# Nanobody edits at a helical surface of a pectinesterase inhibitor domain

The surface covered by the nanobody consists of two helical stretches and an adjoining loop, where leucine, proline and phenylalanine side chains form a nonpolar patch bordered by charged residues. It belongs to a pectinesterase inhibitor domain-containing protein from Lamiales.

Target sequence: MAPNKFNYFYLTTLLLLLLVGQAQIPRAEARFAGVNPFCRTANYRRICTRMVNGASTQSDASVNAMRSALGLARRVRALVPLLRPAVVGLSPATQESILATCAEDFDGIADDLAVSIEALAANDIGTARSHLSGALRSDCKDAMKEFGADFPLNKFARHLSLQVDNCLAVLMQN

Starting nanobody sequence: QVQLQESGGGLVQAGGSLRLSCAASGSISDSDVVGWYRQAPGKQREFVAISLGNIANYAGSVKGRFTISRDNAKNTVYLQMNSLEPEDTAVYYCNVFKDVELYWGQGTQVTVSA

Co-folded model of the target and the binder:
Amino acid sequence: MAPNKFNYFYLTTLLLLLLVGQAQIPRAEARFAGVNPFCRTANYRRICTRMVNGASTQSDASVNAMRSALGLARRVRALVPLLRPAVVGLSPATQESILATCAEDFDGIADDLAVSIEALAANDIGTARSHLSGALRSDCKDAMKEFGADFPLNKFARHLSLQVDNCLAVLMQN
Amino acid sequence: QVQLQESGGGLVQAGGSLRLSCAASGSISDSDVVGWYRQAPGKQREFVAISLGNIANYAGSVKGRFTISRDNAKNTVYLQMNSLEPEDTAVYYCNVFKDVELYWGQGTQVTVSA
């Protein structure tokens, strides 16, 4: 039985609508191609999309992003011993002060991220936001700079700051 | 326990290039931190380069000239050194941070003549 002219007309019309729709994608929407919907306001959208790991709700996206940042904070904390060779030219008291400052800085960031995850589980967005803001600190970098030492962990600390910033963007979105 | 052995050092003229290798006796994975430090005569050991996964960081004095890399299948860490200057003269040490333990190599001498 030959194809119905009515069915052919609908099929052709559907194909044309699909082509026209794709051709008229606005430039603003195209700049978000490949970006998770919960990362639209993030400053670091590609990193944010990896952090949220395919989440389909804002709550899951926020938790996934915070867990990504928390994992990185714990890794950077574990690397603090690598700073000692960078400061051995300073007095022993100054060396210990810098290493302690760096340990406390990354421990504090990890603690703030852990508290933010627990606050979000309790629907306490204000506490989660407050602790994420507290995790945006650079005490270790500032201490290394104050004493003229190259900071071996600088890019790792920078990436951690980028991830914390993305956590705030995901949490505060709409 | 991981043992590290550097090679590829030597004498080079200013503006030249060298590639250092660091062979590890144990496995190296993307979760391990690898690095290079150096010590000039009469000076303290200083940071040169460090890498974790796809993130690398360099001392200001070597940024743009030096590149850290690794081949985990060969358990080897590399330092490509370009545009060498006399101030780069030092013993170069590799390190690996694995499972909360920090391992150092024995060092290889790099001498850059004016």
């Amino acid at each position: 039985m030959a194809p119905n002219k009515f069915n052919y007309f609908y099929l052709t019309t559907l194909l044309l609508l699909l082509l026209v729709g794709q051709a008229q994608i606005p430039r603003a929407e195209a700049r978000f191609a490949g970006v998770n919907p919960f990362c639209r306001t993030a400053n670091y959208r590609r990193i944010c999309t990896r952090m949220v790991n395919g989440a389909s709700t804002q709550s899951d996206a926020s938790v996934n992003a915070m867990r990504s940042a928390l994992g990185l904070a714990r890794r950077v904390r574990a690397l603090v011993p690598l700073l000692r060779p960078a400061v051995v030219g300073l007095s022993p008291a100054t060396q210990e002060s810098i290493l302690a400052t760096c340990a406390e800085d990354f421990d504090g960031i990890a603690d703030d991220l852990a508290v933010s995850i627990e606050a979000l589980a309790a629907n306490d967005i204000g506490t989660a936001r407050s602790h994420l803001s507290g995790a945006l600190r650079s005490d270790c970098k500032d201490a290394m700079k104050e004493f003229g030492a190259d900071f071996p962990l600088n890019k790792f600390a920078r990436h951690l700051s980028l991830q914390v910033d993305n956590c705030l963007a995901v949490l505060m979105q709409n | 326990q991981v043992q590290l052995q550097e090679s590829g050092g030597g004498l080079v003229q200013a503006g030249g290039s060298l590639r250092l290798s660091c062979a590890a006796s144990g496995s190296i994975s993307d979760s391990d931190v690898v690095g290079w430090y150096r010590q000039a005569p009469g000076k303290q050991r200083e940071f040169v380069a460090i890498s974790l996964g796809n993130i690398a960081n360099y001392a200001g004095s070597v940024k743009g000239r030096f590149t850290i890399s690794r081949d985990n299948a060969k358990n080897t860490v590399y330092l490509q050194m370009n545009s060498l200057e006399p101030e780069d003269t030092a013993v170069y040490y590799c390190n690996v941070f694995k499972d909360v333990e920090l391992y150092w190599g024995q060092g290889t001498q790099v001498t850059v003549s004016a």

All structures and outcomes here come from computational prediction, with none measured in an assay. Numbering is sequential along each chain and follows no antibody scheme. Each design is made from, and compared with, the working design, meaning the best so far.

## CDR2 and CDR1 around target F156

Design 1 makes the edit S51L in CDR2, where the serine only grazes target F156. It is predicted to be harmless but brings no gain, and is not kept. Leucine is just as marginal a contact, which probably explains the indifference.

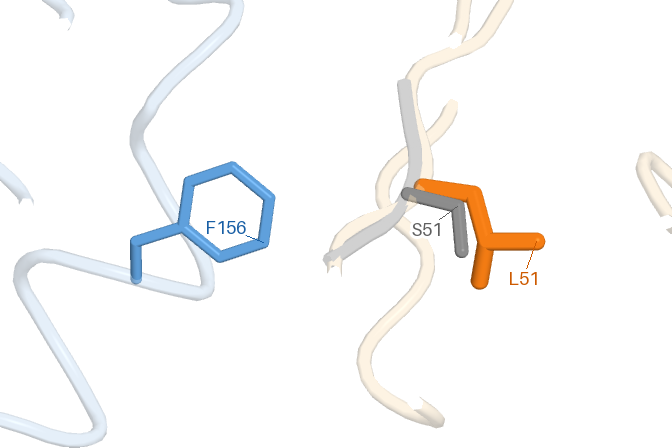
S51L beside target F156, with the old side chain gray, the new one orange and target residues blue. Each close-up shows one of several predicted models, with close polar atoms joined by dashes; some don't hold up in repeat predictions, and the text doesn't count them.

Design 2 introduces A56F at a CDR2 alanine whose backbone hydrogen-bonds to target K155. Computed binding stays about level, so alanine remains. The phenylalanine merely brushes that lysine, and binder K63 brings a like charge near it. The ring appears to find little to pack against.

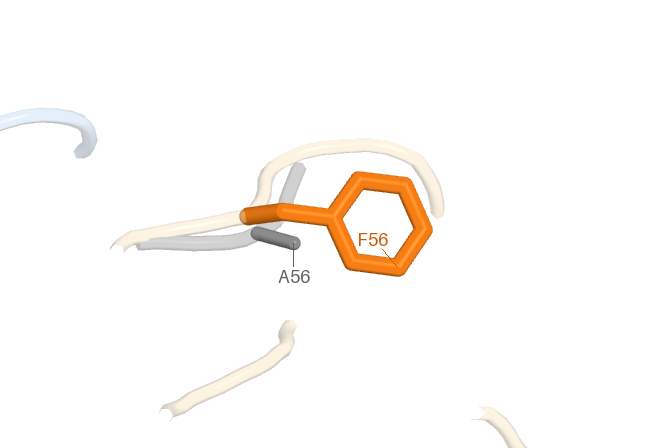
A56F, with no target residue close enough to be drawn.

Design 3 combines S51H and I55D in CDR2. Binder S51 is peripheral, whereas I55 rests against target K155, F156 and H159. The pair is expected to hurt and is dropped. The binder cannot be placed reliably, so its new contacts are unknown. Losing the isoleucine's nonpolar packing is a plausible cause, though the histidine may contribute.

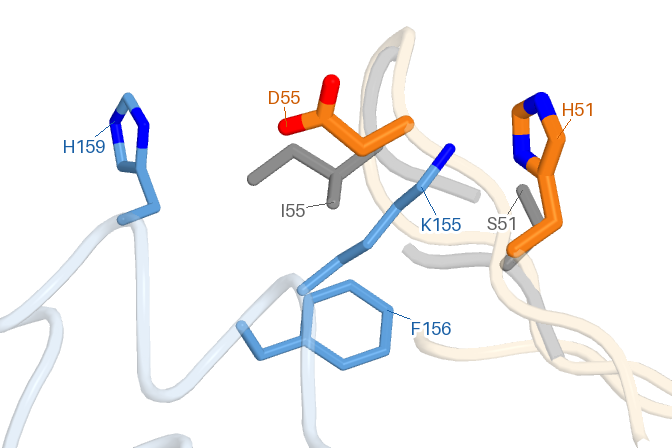
I55D and S51H with target K155, F156 and H159.

Design 4 pairs D32T in CDR1 with L52D in CDR2. The old aspartate scarcely reaches target R75, and the leucine lies against target F156. The modelled interface improves, and both edits enter the working design. Binder T32 makes no consistent contact, while D52 retains the phenylalanine contact and forms a salt bridge with the arginine. The negative charge seems better placed at position 52, although neither edit is tested alone here.

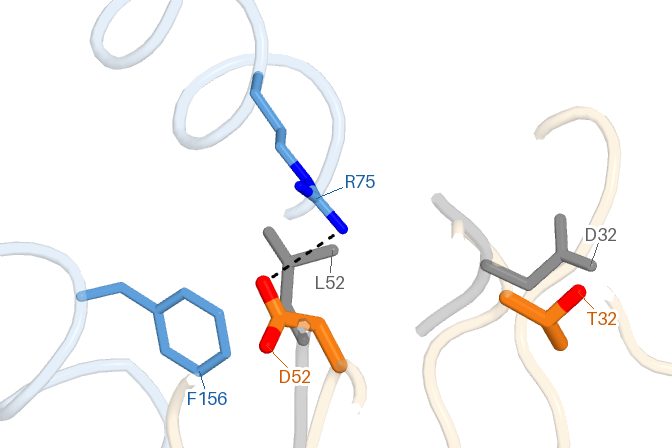
L52D and D32T with target R75 and F156.

Design 5 makes I50L in CDR2, where the isoleucine now sits against target P152. Computed binding goes up, and the edit is carried forward. Leucine keeps that contact and also reaches target L82. The two side chains are equal in size, so moving the branch point probably lets this one span the gap between loop and helix.

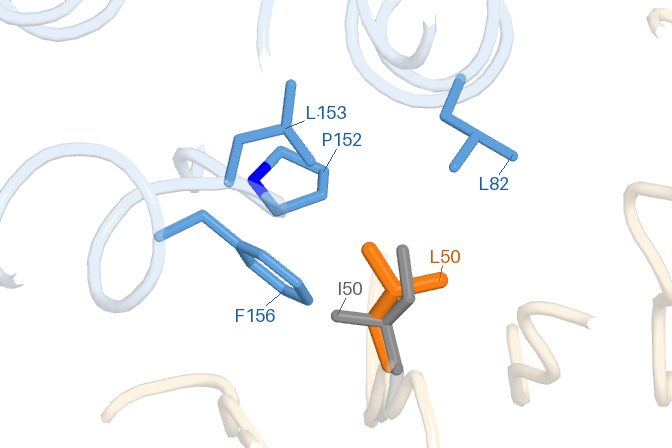
I50L among target L82, P152, L153 and F156.

## CDR3 on the helix and CDR2 along the loop

Design 6 carries F97W and L102F in CDR3. Binder F97 covers target L79, P81 and L82, while binder L102 meets target L82 and P85. The modelled interface deteriorates sharply, and neither edit is kept. The tryptophan now touches target A78 and L79, and the new phenylalanine target L79 and L82, so both positions lose their proline contacts. Framework contacts of the starting design return, from binder Y37 to the target L82 backbone and from binder Q44 to target V88. The added bulk may shift the whole binder.

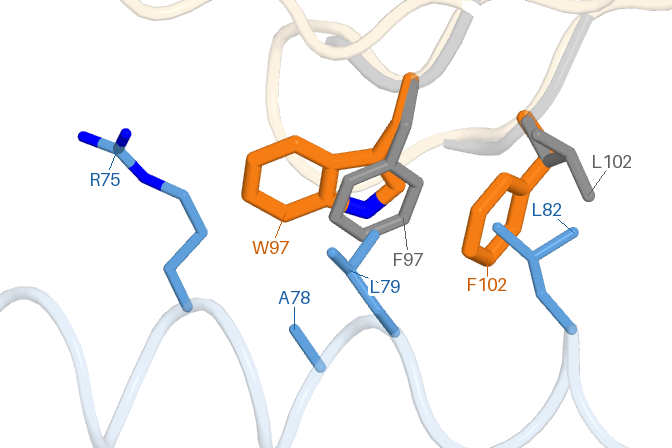
F97W and L102F with target R75, A78, L79 and L82, the old binder superposed on the new pose.

Design 7 joins I55L, at the isoleucine touching target K155, F156 and H159, with F97Y, at the ring covering target L79, P81 and L82. The combination is predicted to be very harmful and is discarded. The leucine holds only target H159, and the tyrosine lies against target A78 and L79. These conservative edits apparently disturb the fit on both helices, but their effects cannot be separated.

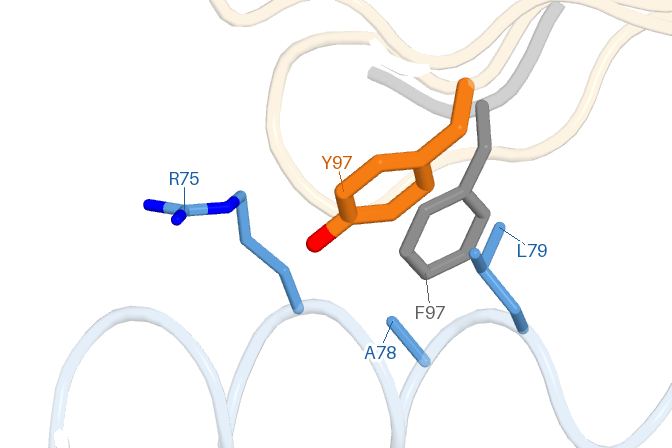
F97Y with target R75, A78 and L79, the old binder superposed on the new pose.

Design 8 makes L50W and N57M in CDR2. The leucine bridges target L82 and P152; the asparagine hydrogen-bonds to the backbone of target F151 and P152 and leans on K155. Computed binding goes down steeply, leaving the working design unchanged. No dependable pose emerges. Tryptophan may be too large for the space, and methionine lacks the amide that makes those hydrogen bonds.

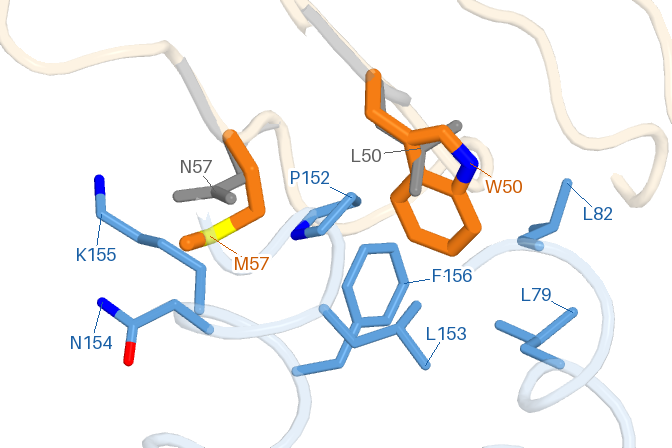
N57M and L50W superposed on the earlier pose, with target L79, L82 and P152 through F156.

Design 9 replaces the same loop-binding asparagine through N57S and adds A59M at a CDR2 residue that just skims target D150. Together they are expected to hurt, and both are set aside. Serine keeps the hydrogen bond to target P152 but loses target F151 and K155, while methionine finds no lasting partner. Serine is probably too short to do all that asparagine does, although a cost from A59M is not excluded.

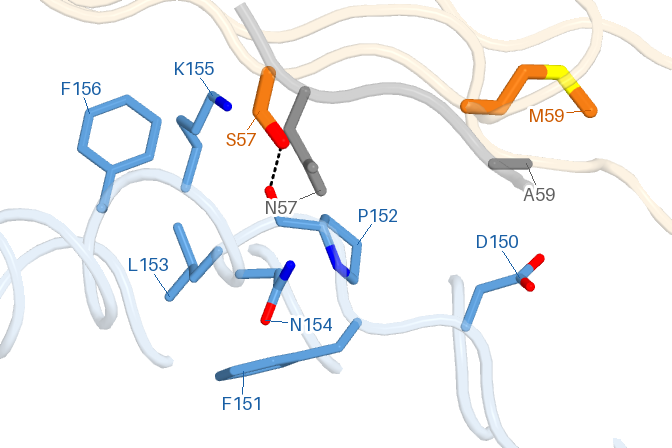
N57S and A59M beside target D150 through F156.

## The helix from target R75 to P85

Design 10 introduces D52W. The aspartate contacts target F156, and its salt bridge to target R75 appears in some models but not others. The edit is predicted to be strongly harmful, so aspartate stays. Tryptophan spreads over target L72, R75, V76, L79 and F156, yet binder V33, F47 and F97 lose their respective contacts with target L82, D150 and P81. Broader local packing seems to come at the expense of the fit elsewhere.

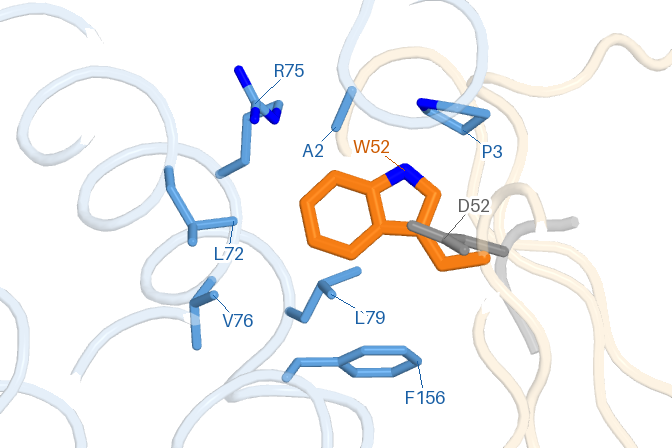
D52W with nearby target residues including L72, R75, V76, L79 and F156.

Design 11 makes L102I in CDR3, where leucine lies across target L82 and P85. This edit is expected to help and joins the working design. Isoleucine touches the same residues, so the contacts do not explain the gain.

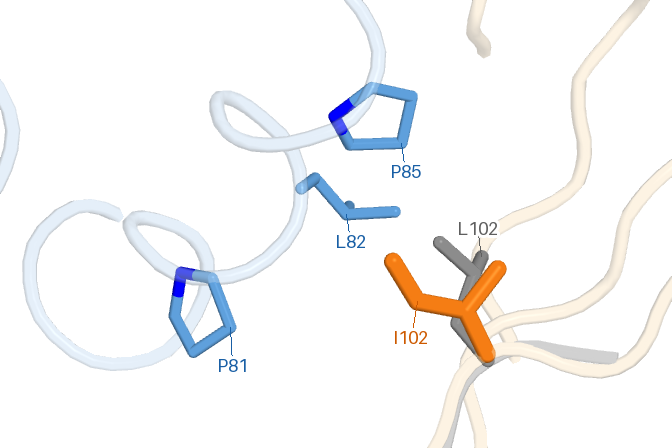
L102I with target P81, L82 and P85.

Design 12 tests D52S, replacing an aspartate that now forms the salt bridge to target R75 and rests on target F156. Computed binding goes down markedly, and the edit is rejected. Serine still meets the ring and hydrogen-bonds to the arginine, but binder Y37 trades its hydrogen bond to the target A86 backbone for one to L82. A neutral hydrogen bond appears to be a poor substitute for charge pairing here.

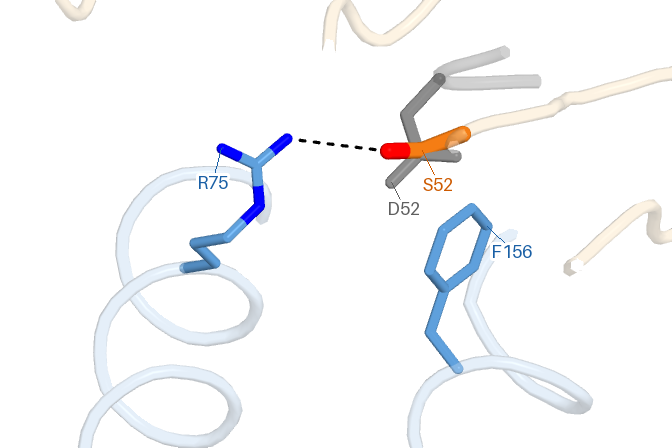
D52S with target R75 and F156.

## The nonpolar patch at target L79, L82 and P152

Design 13 combines V33A in CDR1 with S51L in CDR2. The valine presses against target L79 and L82, while the serine has no regular partner. The modelled interface improves, and both edits are retained. Each new residue touches the target only lightly, but binder L50 gains target F156 and binder D52 gains target L79. A smaller residue at position 33 may let these neighbors settle closer, though this design alone cannot divide the credit.

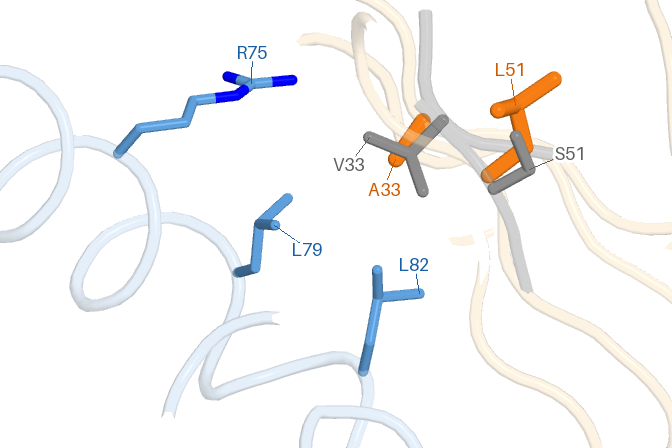
V33A and S51L with target R75, L79 and L82.

Design 14 makes L50Y at the leucine now nestled among target L82, P152 and F156. It is expected to hurt badly, and leucine is kept. The model gives no trustworthy placement for the binder. A rigid ring with a polar hydroxyl probably suits this confined, nonpolar space poorly.

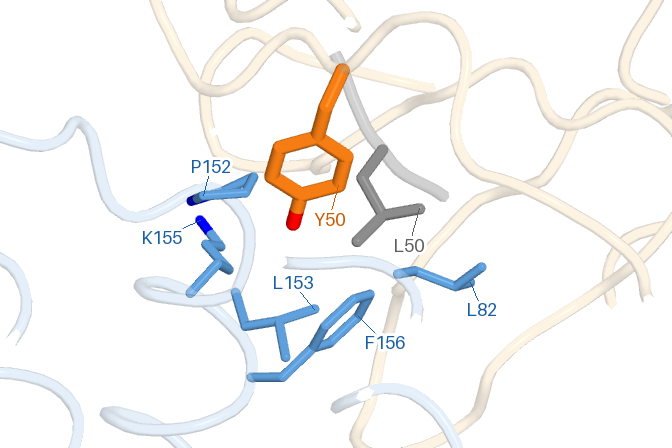
L50Y with target L82, P152, L153, K155 and F156.

Design 15 couples T32Y, at a CDR1 threonine in glancing contact with target R75, to L50G, which removes the side chain between target L82, P152 and F156. The modelled interface deteriorates severely, and the pair is dropped. The pose is again uncertain. Glycine would plausibly leave a cavity and loosen CDR2, although the tyrosine could also interfere.

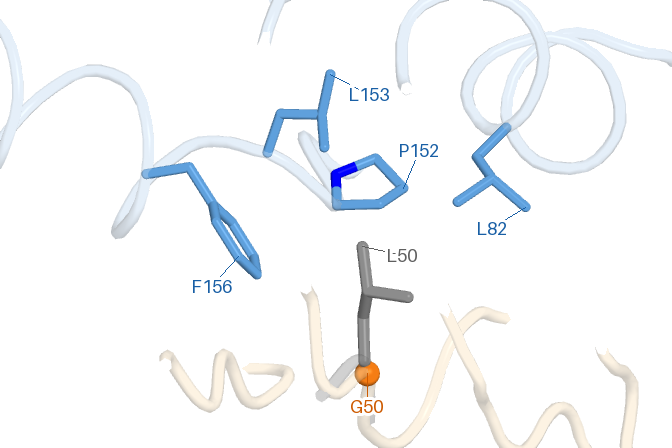
L50G superposed on the earlier pose, with target L82, P152, L153 and F156.

Design 16 makes A33V while keeping binder L51. The alanine lightly touches target R75, L79 and L82. Computed binding goes down by a large margin, so alanine stays. Valine regains its packing against target L79 and L82, but binder D52 loses target L79, and binder Y37 loses its hydrogen bond to target A86. This comparison isolates the value of alanine in this background and suggests that valine props the surfaces apart.

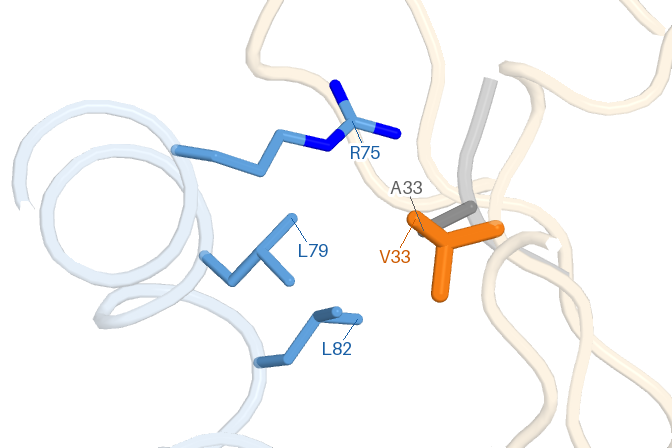
A33V with target R75, L79 and L82.

## The whole interface

The best design overall is design 13, carrying D32T, V33A, I50L, S51L, L52D and L102I. Its predicted binding is far better than that of the starting nanobody, and its interface is modelled with confidence.

Final nanobody sequence: QVQLQESGGGLVQAGGSLRLSCAASGSISDSTAVGWYRQAPGKQREFVALLDGNIANYAGSVKGRFTISRDNAKNTVYLQMNSLEPEDTAVYYCNVFKDVEIYWGQGTQVTVSA

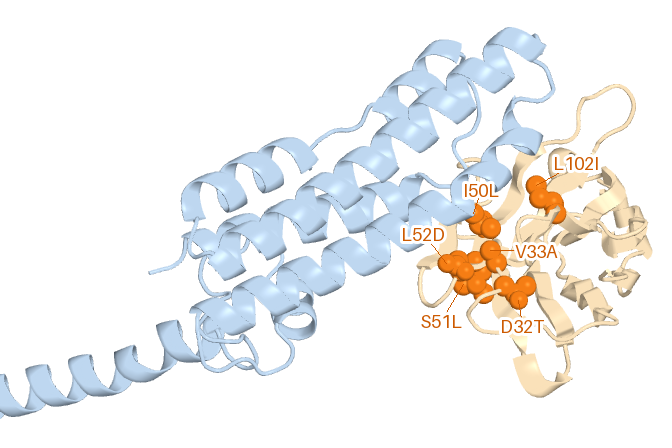
The final complex, with the target pale blue, the binder pale orange and side chains that differ from the start shown as orange spheres.

The predictions favor a closely fitted nonpolar center with specific polar contacts at its edges. On the binder, that means leucine at position 50 against target L82, P152 and F156, a small alanine at 33, and isoleucine at 102 over target L82 and P85. Aspartate is preferred at 52, where it can pair with target R75. Evidence from paired edits also supports keeping binder F97 on target L79, P81 and L82, binder I55 against target K155, F156 and H159, and the amide of binder N57 on the backbone of target F151 and P152. Binder T32 and L51 have no demonstrated benefit of their own.

The predictions argue against aromatic residues or glycine at binder position 50, loss of the negative charge at 52, and added bulk at 33, 97 or 102, with the firmest evidence coming from the single edits at 33, 50 and 52. On this surface, a side chain that touches more of the target can still lower computed binding, so the favored choice is one that leaves its neighbors room to make their own contacts.